Side-chain substitutions in a nanobody directed at PilT

A binder for this site on the twitching motility protein PilT from Actinomycetota has to cover a largely helical surface where leucines and tryptophans lie among charged residues. The chemical problem is to bury the nonpolar groups while leaving the polar ones with partners or access to water. All structures and binding effects described here come from computation, and none has been measured in the laboratory.

Target sequence: MTYLLDTHALVWALTAPEKLSARAREVITDLGNELAVSAASAWELSTKVRLGKWPEADLLLDGFAAHVRRLRAAPLAISIDDSLAAGRLAWVHRDPFDRMLVAQAASRGITIITMDRAIADYAVSTLW

Starting nanobody sequence: DVQLVESGGGVVQPGGSLRLSCVASGYTVGSLVVGWYRQAPGKEREKVAHILGKGMTFYADSAKGRFTISRDESKNTVYLQMNSLRPEDTAAYYCRAINIAEGKDYWGQGTLVTVSS

Predicted structure:
């Protein structure tokens, strides 16, 4: 099956796998599963580092694409259609990065690996 | 509680090699993101390399092909093997360890590397 990592799940998979739930860790390490990482996560991470909201993650910005490949995750680009879908979501949640992840996952019928309750409560498949 | 102690610096001729060590206490090094940084006199500190908890590595362009970062969990130590050293590698080298999940960021005191003939 194909799974989209949210940004925190990605960071934990790269740096602190013990922070993943046992279920998320099992899915991420199973070679029979396909993993995806959105360009939205790269954008979110670099933004939060610049704003001082997650300064510890600055190290991950260097070599980010190579680290994604070594997780065996496919990079997922943001299309115009993805962007329109994210903006149109009937969802009060304002975080544009979360909206992008949800839009991309919903349009592709894939599950998001996330512990974020706002995402899990919206009509999209999630796992944690 | 985490303490980082760097060692292995010294004076070496151009073309020589040194192996720097960063010994961690108070936490297992395998759970940390570890980077080596350097600062030459009058220059800003710059990243040289990093190693992630799963062993993934990154090298700055100035280090690529000459330096190797590695981890030995049995000794709770991260190494920087520096080969083909040049005078421009002269700097204080610092170990940085990060637990991103807990928001903890630790720096060692540094070890001096001098490359001169």
């Amino acid at each position: 099956m194909t799974y989209l990592l949210d940004t925190h799940a990605l960071v934990w998979a790269l740096t602190a796998p013990e922070k993943l739930s046992a279920r998320a860790r099992e899915v991420i390490t199973d070679l029979g599963n396909e993993l995806a990482v959105s360009a939205a996560s790269a954008w979110e991470l670099s933004t939060k580092v610049r704003l001082g909201k997650w300064p510890e993650a600055d190290l991950l910005l260097d070599g980010f694409a190579a680290h994604v490949r070594r997780l065996r995750a496919a990079p997922l680009a943001i299309s115009i259609d993805d962007s329109l879908a994210a903006g149109r979501l009937a969802w009060v949640h304002r975080d544009p990065f979360d909206r992008m992840l949800v839009a991309q996952a919903a349009s592709r019928g894939i599950t998001i690996i996330t512990m974020d309750r706002a995402i899990a409560d919206y009509a999209v498949s999630t796992l944690w | 509680d985490v303490q980082l102690v760097e060692s292995g610096g010294g004076v070496v001729q151009p073309g020589g090699s040194l192996r720097l060590s960063c010994v961690a206490s108070g936490y297992t090094v395998g759970s940390l993101v570890v980077g080596w940084y350097r600062q030459a006199p009058g220059k800003e500190r710059e990243k040289v390399a990093h190693i992630l908890g799963k062993g993934m590595t990154f090298y700055a362009d100035s280090a690529k092909g000459r330096f190797t970062i590695s981890r030995d969990e049995s000794k709770n130590t991260v190494y920087l093997q520096m080969n083909s050293l040049r005078p421009e590698d002269t700097a204080a080298y610092y170990c940085r360890a990060i637990n991103i999940a807990e928001g903890k960021d630790y720096w060692g005191q540094g070890t001096l590397v001098t490359v001169s003939s």

Residues are numbered sequentially along each chain, without an antibody numbering scheme. In the starting model, nanobody CDR2 lies against target L14 and the stretch from L59 to L71, while CDR3 reaches target W12, T15 and W54 to L60. Framework residue K47 forms a salt bridge with target D62. Each candidate is made from, and compared with, the parent sequence, meaning the best design up to that point.

Candidate 1 carries G53A in CDR2, a change predicted to hurt binding severely. Nanobody G53 only grazes target L14 and T15, and the alanine variant has no reliable modelled pose. Glycine may be needed because the loop passes too close to the target for a side chain, or because it adopts a backbone shape that other residues resist.

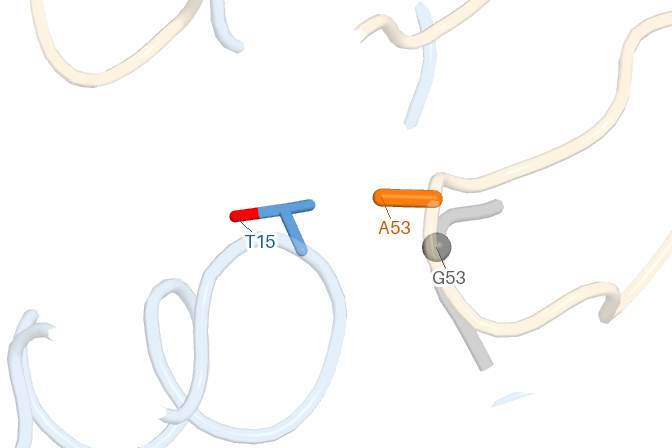
G53A is shown beside target T15, with the old side chain in gray, the new one in orange and target residues in blue. The close-ups each come from a single predicted structure, whose polar contacts are dashed; only those that persist from model to model count as bonds in the text.

Candidate 2 carries I100L in CDR3, which is computed to be strongly unfavorable for binding. Nanobody I100 rests against target T15, W54, E56 and L60, whereas leucine yields no dependable complex. The two side chains have the same size and similar hydrophobicity, so the likely difference is shape: isoleucine branches at the beta carbon and leucine one carbon farther out.

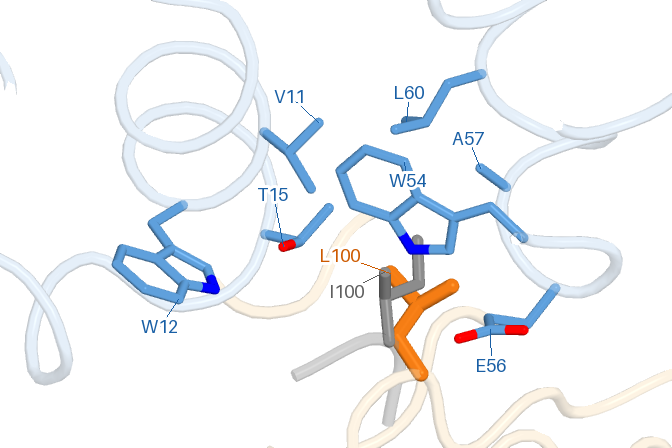
I100L is shown among target V11, W12, T15, W54, E56, A57 and L60.

Candidate 3 combines S31Y and V34T in CDR1 with I100V and G103K in CDR3. Predicted binding is greatly weakened relative to the parent sequence, and the nanobody cannot be placed with confidence. In the parent, S31 brushes target T15 and E18, G103 brushes target E56, and V34 has no consistent contact. The candidate adds bulk at two peripheral positions, makes position 34 more polar and shortens the well-packed I100, but these effects cannot be separated.

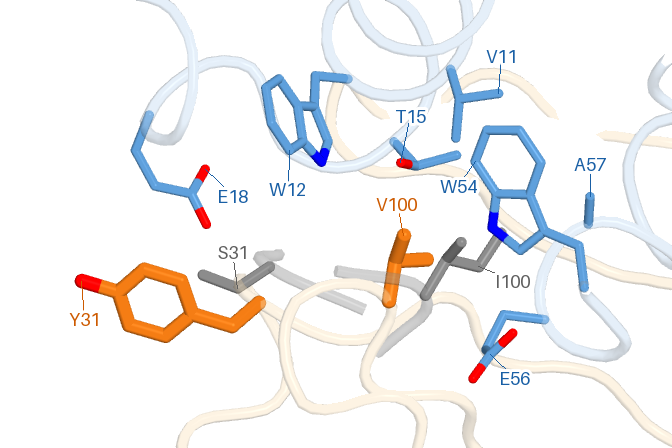
I100V and S31Y are shown near target V11, W12, T15, E18, W54 and E56.

Candidate 4 combines L52E and K54E in CDR2 with R96S and I98V in CDR3. Modelled binding deteriorates sharply, leaving no credible pose. In the parent, L52 lies against target L14, L60 and H67, K54 against target P17, and I98 against target E56 and L59, while R96 pairs with target D58. Placing a carboxylate among leucines, losing a salt bridge and adding net negative charge near an acidic patch are all plausible costs.

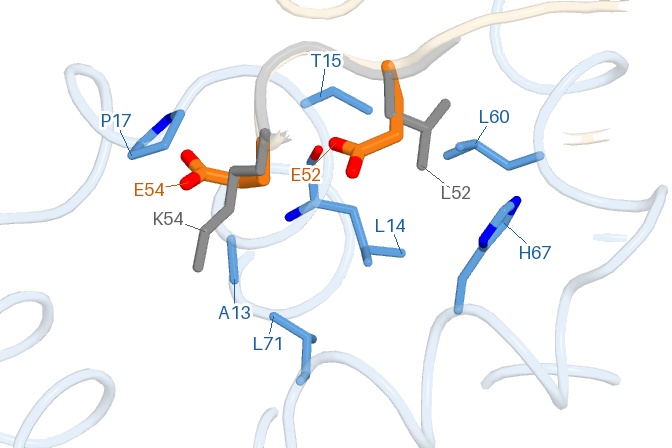
L52E and K54E are overlaid on the parent pose near target L14, P17, L60 and H67.

With V33M, G53I, T57P and I100V, candidate 5 has a far lower predicted affinity and no well-defined complex. Parent V33, in CDR1, sits against target T15 and L59, and the backbone of T57, in CDR2, hydrogen-bonds to target R70. Proline could distort that backbone, and methionine could crowd the valine's space. Since alanine alone is poorly tolerated at position 53, the larger isoleucine is also a reasonable suspect.

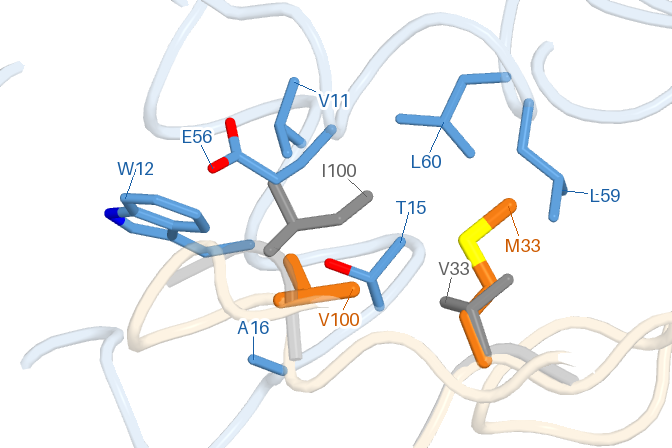
I100V and V33M are overlaid on the parent pose near target V11, T15, E56, L59 and L60.

Candidate 6 introduces F58W in CDR2, which is predicted to boost binding substantially. Nanobody F58 lies over the target loop at D62 and G63, and tryptophan stays against D62. The broader ring may cover this loop more effectively, but no new partner appears, so the contacts do not explain the size of the gain. F58W is carried forward into the parent sequence.

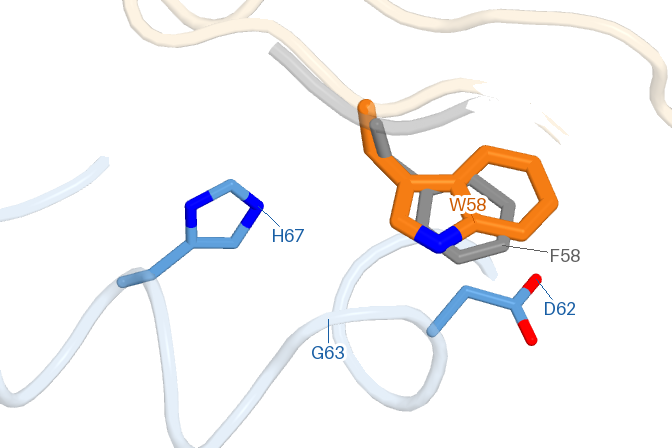
F58W is shown beside target D62, G63 and H67.

Candidate 7 carries G53H, K54N, I100T and G103L, which together are expected to hurt binding badly. No trustworthy pose remains. Histidine replaces the sensitive CDR2 glycine, and threonine puts a hydroxyl where I100 now meets target V11 as well as T15, W54, E56 and L60. Either could be costly, and the result says little about the accompanying substitutions near target P17 and E56.

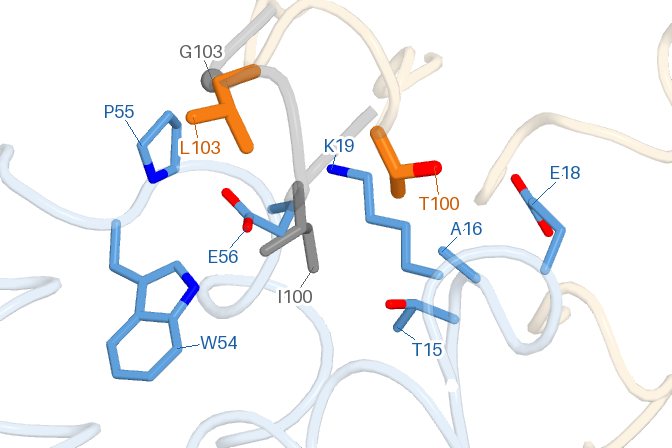
I100T and G103L are shown near target T15, E18, K19, W54, P55 and E56.

Candidate 8 carries I100K, which is strongly unfavorable for predicted binding. The contacts of isoleucine give way to an uncertain pose. Although target E56 offers a nearby negative charge, the surroundings include target V11, W54 and L60, which probably suit a compact hydrocarbon better than a long, charged side chain.

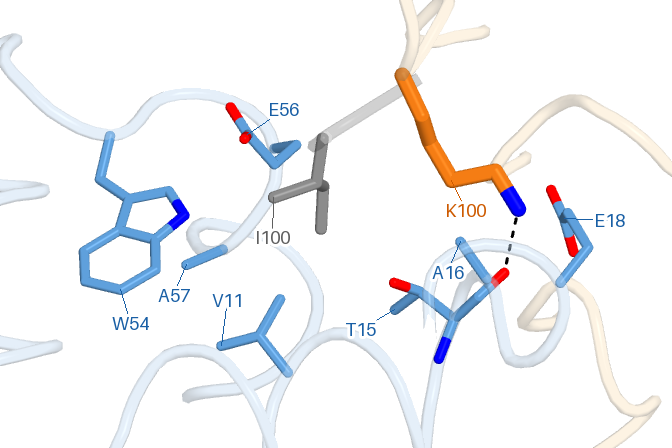
I100K is shown among target V11, T15, E18, W54, E56 and A57.

Candidate 9 combines H50N, R96D, I100L and G103Q. Computed binding is much weaker than in the parent sequence, with no settled pose. Parent H50, in CDR2, lies against target L59 and D62 and hydrogen-bonds to target H67, an arrangement that the smaller asparagine may not reproduce. R96D sets an acid opposite target D58, where there had been a salt bridge. I100L is already damaging alone, so the cost of the other substitutions is unknown.

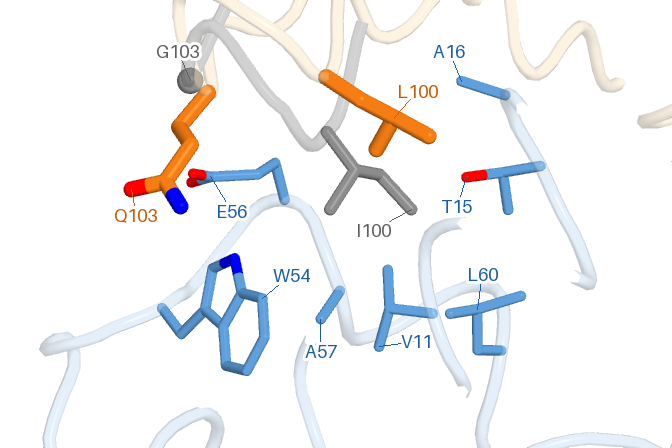
I100L and G103Q are overlaid on the parent pose near target V11, T15, W54, E56 and L60.

Candidate 10 carries T57K, R96E, I98V and I100M. Predicted binding deteriorates markedly, and the complex is again unresolved. The charge facing target D58 is reversed, an unbranched side chain replaces I100, and the residues contacting target R70 and L59 also change. Repulsion and poorer packing are both possible, although neither is isolated.

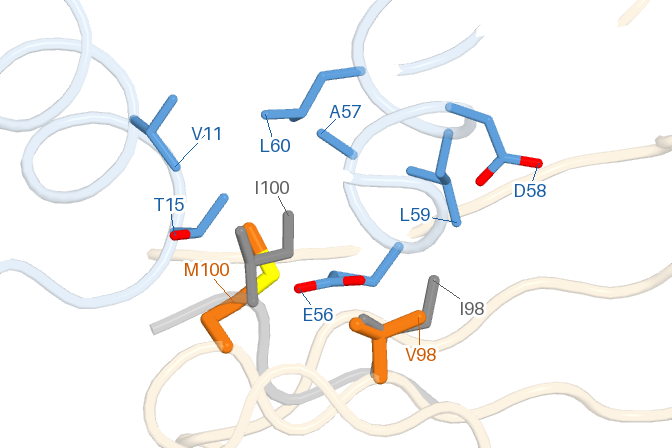
I100M and I98V are overlaid on the parent pose near target V11, T15, E56, D58, L59 and L60.

With A101M in CDR3, candidate 11 has a higher predicted affinity. Parent A101 touches target K19, whereas methionine reaches target H8, V11, W12 and W54. Its flexible, nonpolar side chain appears to fill an aromatic-rich area that alanine is too short to occupy. The neighboring I100 also gains a backbone hydrogen bond to target W54 and a contact with target A57, suggesting that the loop seats more closely. A101M joins the parent sequence.

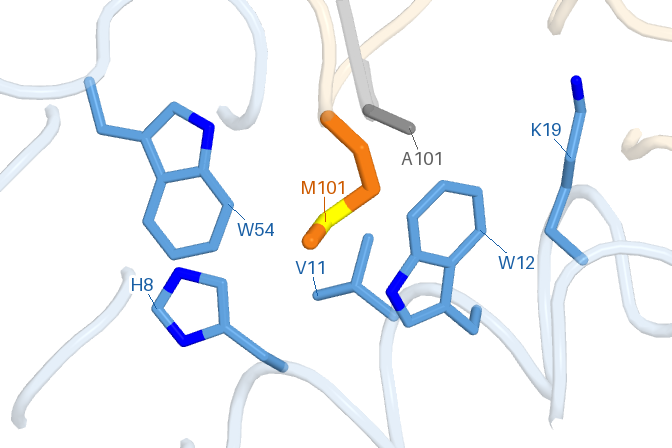
A101M is shown with target H8, V11, W12, K19 and W54.

Candidate 12 introduces K54N in CDR2, which leaves predicted binding essentially unaltered. Nanobody K54 contacts target P17, and asparagine keeps that contact while adding packing and a backbone-to-backbone hydrogen bond with target L14. The added contacts bring no clear gain, perhaps because the new bond replaces one to water. The parent sequence retains lysine.

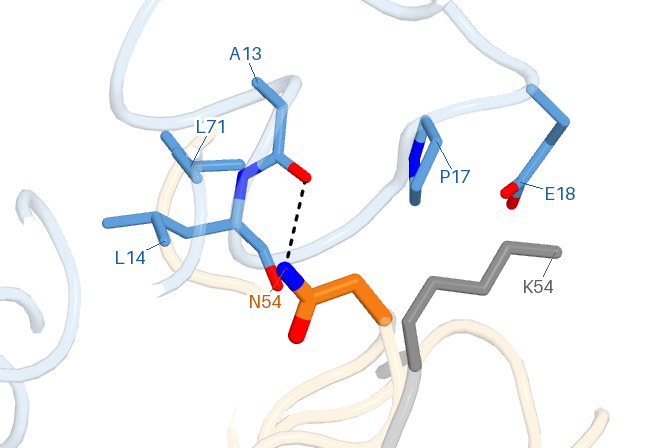
K54N is shown near target A13, L14, P17, E18 and L71.

Candidate 13 carries L52H, T57S, W58L and D105N, a set predicted to hurt binding greatly. No convincing pose is obtained. The substitutions put a polar ring against target L14 and L60 and remove the aromatic cover from target D62 and G63. The changes at T57, which binds through its backbone, and at CDR3 residue D105, which only skims target E56, look milder but are not tested separately.

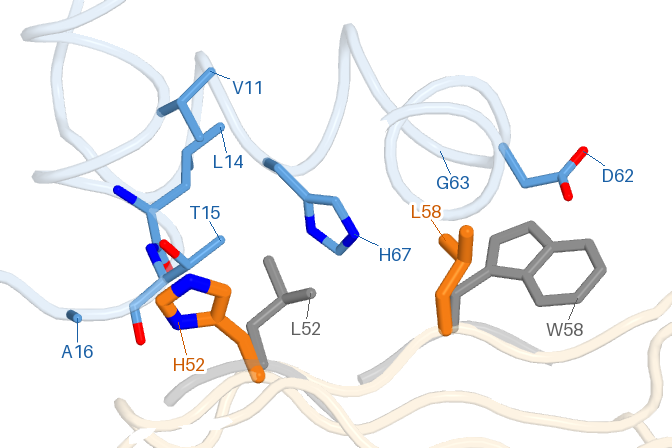
L52H and W58L are overlaid on the parent pose near target L14, T15, D62, G63 and H67.

Candidate 14 carries L52K, computed to be highly unfavorable for binding. Leucine fits against target L14, L60 and H67, while the lysine variant has no reliable placement. Burying a charge in this mostly nonpolar patch is the likely penalty. The earlier candidates with glutamate or histidine here are consistent with a need for a hydrophobic side chain.

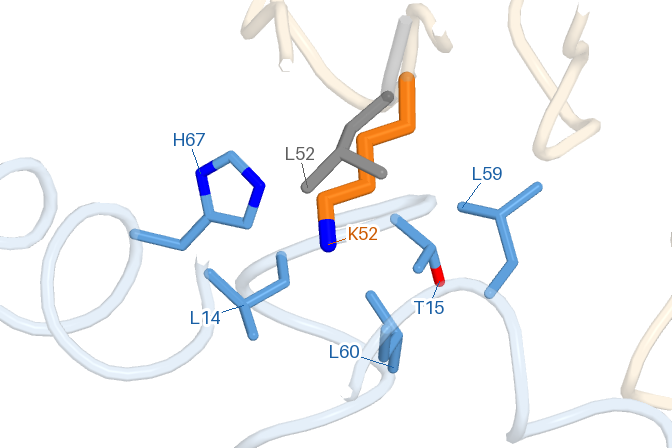
L52K is overlaid on the parent pose near target L14, T15, L59, L60 and H67.

Candidate 15 combines K54N, I98A, I100V and D105S, and its predicted binding is improved relative to the parent sequence. Nanobody N54 hydrogen-bonds to the backbone of target A13 and L14, and G53 gains a backbone bond to L14. V100 keeps the bond to target W54 and most of the isoleucine contacts, exchanging target L60 for T15. A98 still touches target E56 but releases L59, which nanobody Y37 and R96 now contact. Nanobody H50 no longer packs against target L59, nor M56 against target L14. S105 remains marginal, although it removes a negative charge near target E56.

The smaller CDR3 side chains may let the interface settle differently, but no single substitution can be credited, and K54N alone is neutral in the model. Valine evidently can be accommodated at position 100, despite appearing in two poorly performing combinations. All four substitutions are kept.

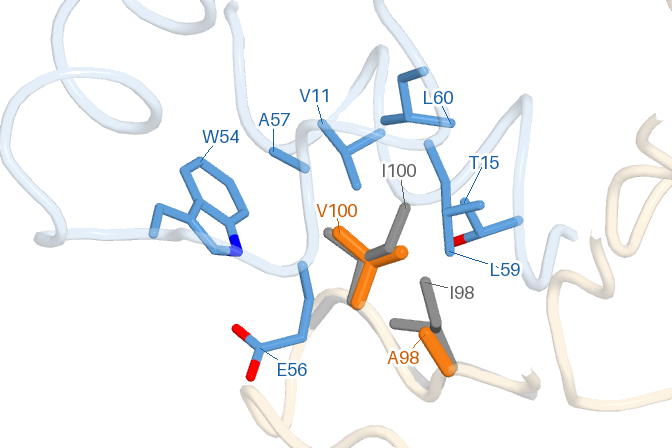
I100V and I98A are shown with target V11, T15, W54, E56, A57, L59 and L60.

Candidate 15 is the best design overall, with predicted binding far above that of the starting nanobody. It contains K54N, F58W, I98A, I100V, A101M and D105S, and its interface is modelled with confidence.

Final nanobody sequence: DVQLVESGGGVVQPGGSLRLSCVASGYTVGSLVVGWYRQAPGKEREKVAHILGNGMTWYADSAKGRFTISRDESKNTVYLQMNSLRPEDTAAYYCRAANVMEGKSYWGQGTLVTVSS

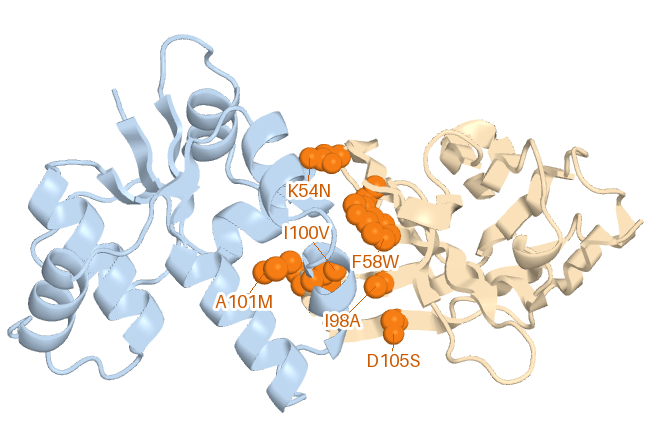
The final complex is shown with the target in pale blue, the nanobody in pale orange and the side chains that differ from the start as orange spheres.

For this target, the predictions favor well-fitted nonpolar side chains on both CDR2 and CDR3. In CDR2 they favor leucine at position 52 against target L14 and L60, glycine at 53, and tryptophan at 58 over target D62 and G63, with either lysine or asparagine acceptable at 54. In CDR3 they favor a beta-branched hydrocarbon at 100, isoleucine or valine, and methionine at 101 reaching toward target W12 and W54. Alanine at 98 and serine at 105 are supported only in combination.

The best models also retain nanobody K47 and R96 opposite target D62 and D58, H50 bonded to target H67, and the T57 backbone bonded to target R70, although none of these is tested alone. The predictions argue most directly against a side chain at 53, lysine at 52 or 100, and leucine at 100, and more tentatively against an acid at 96 facing target D58.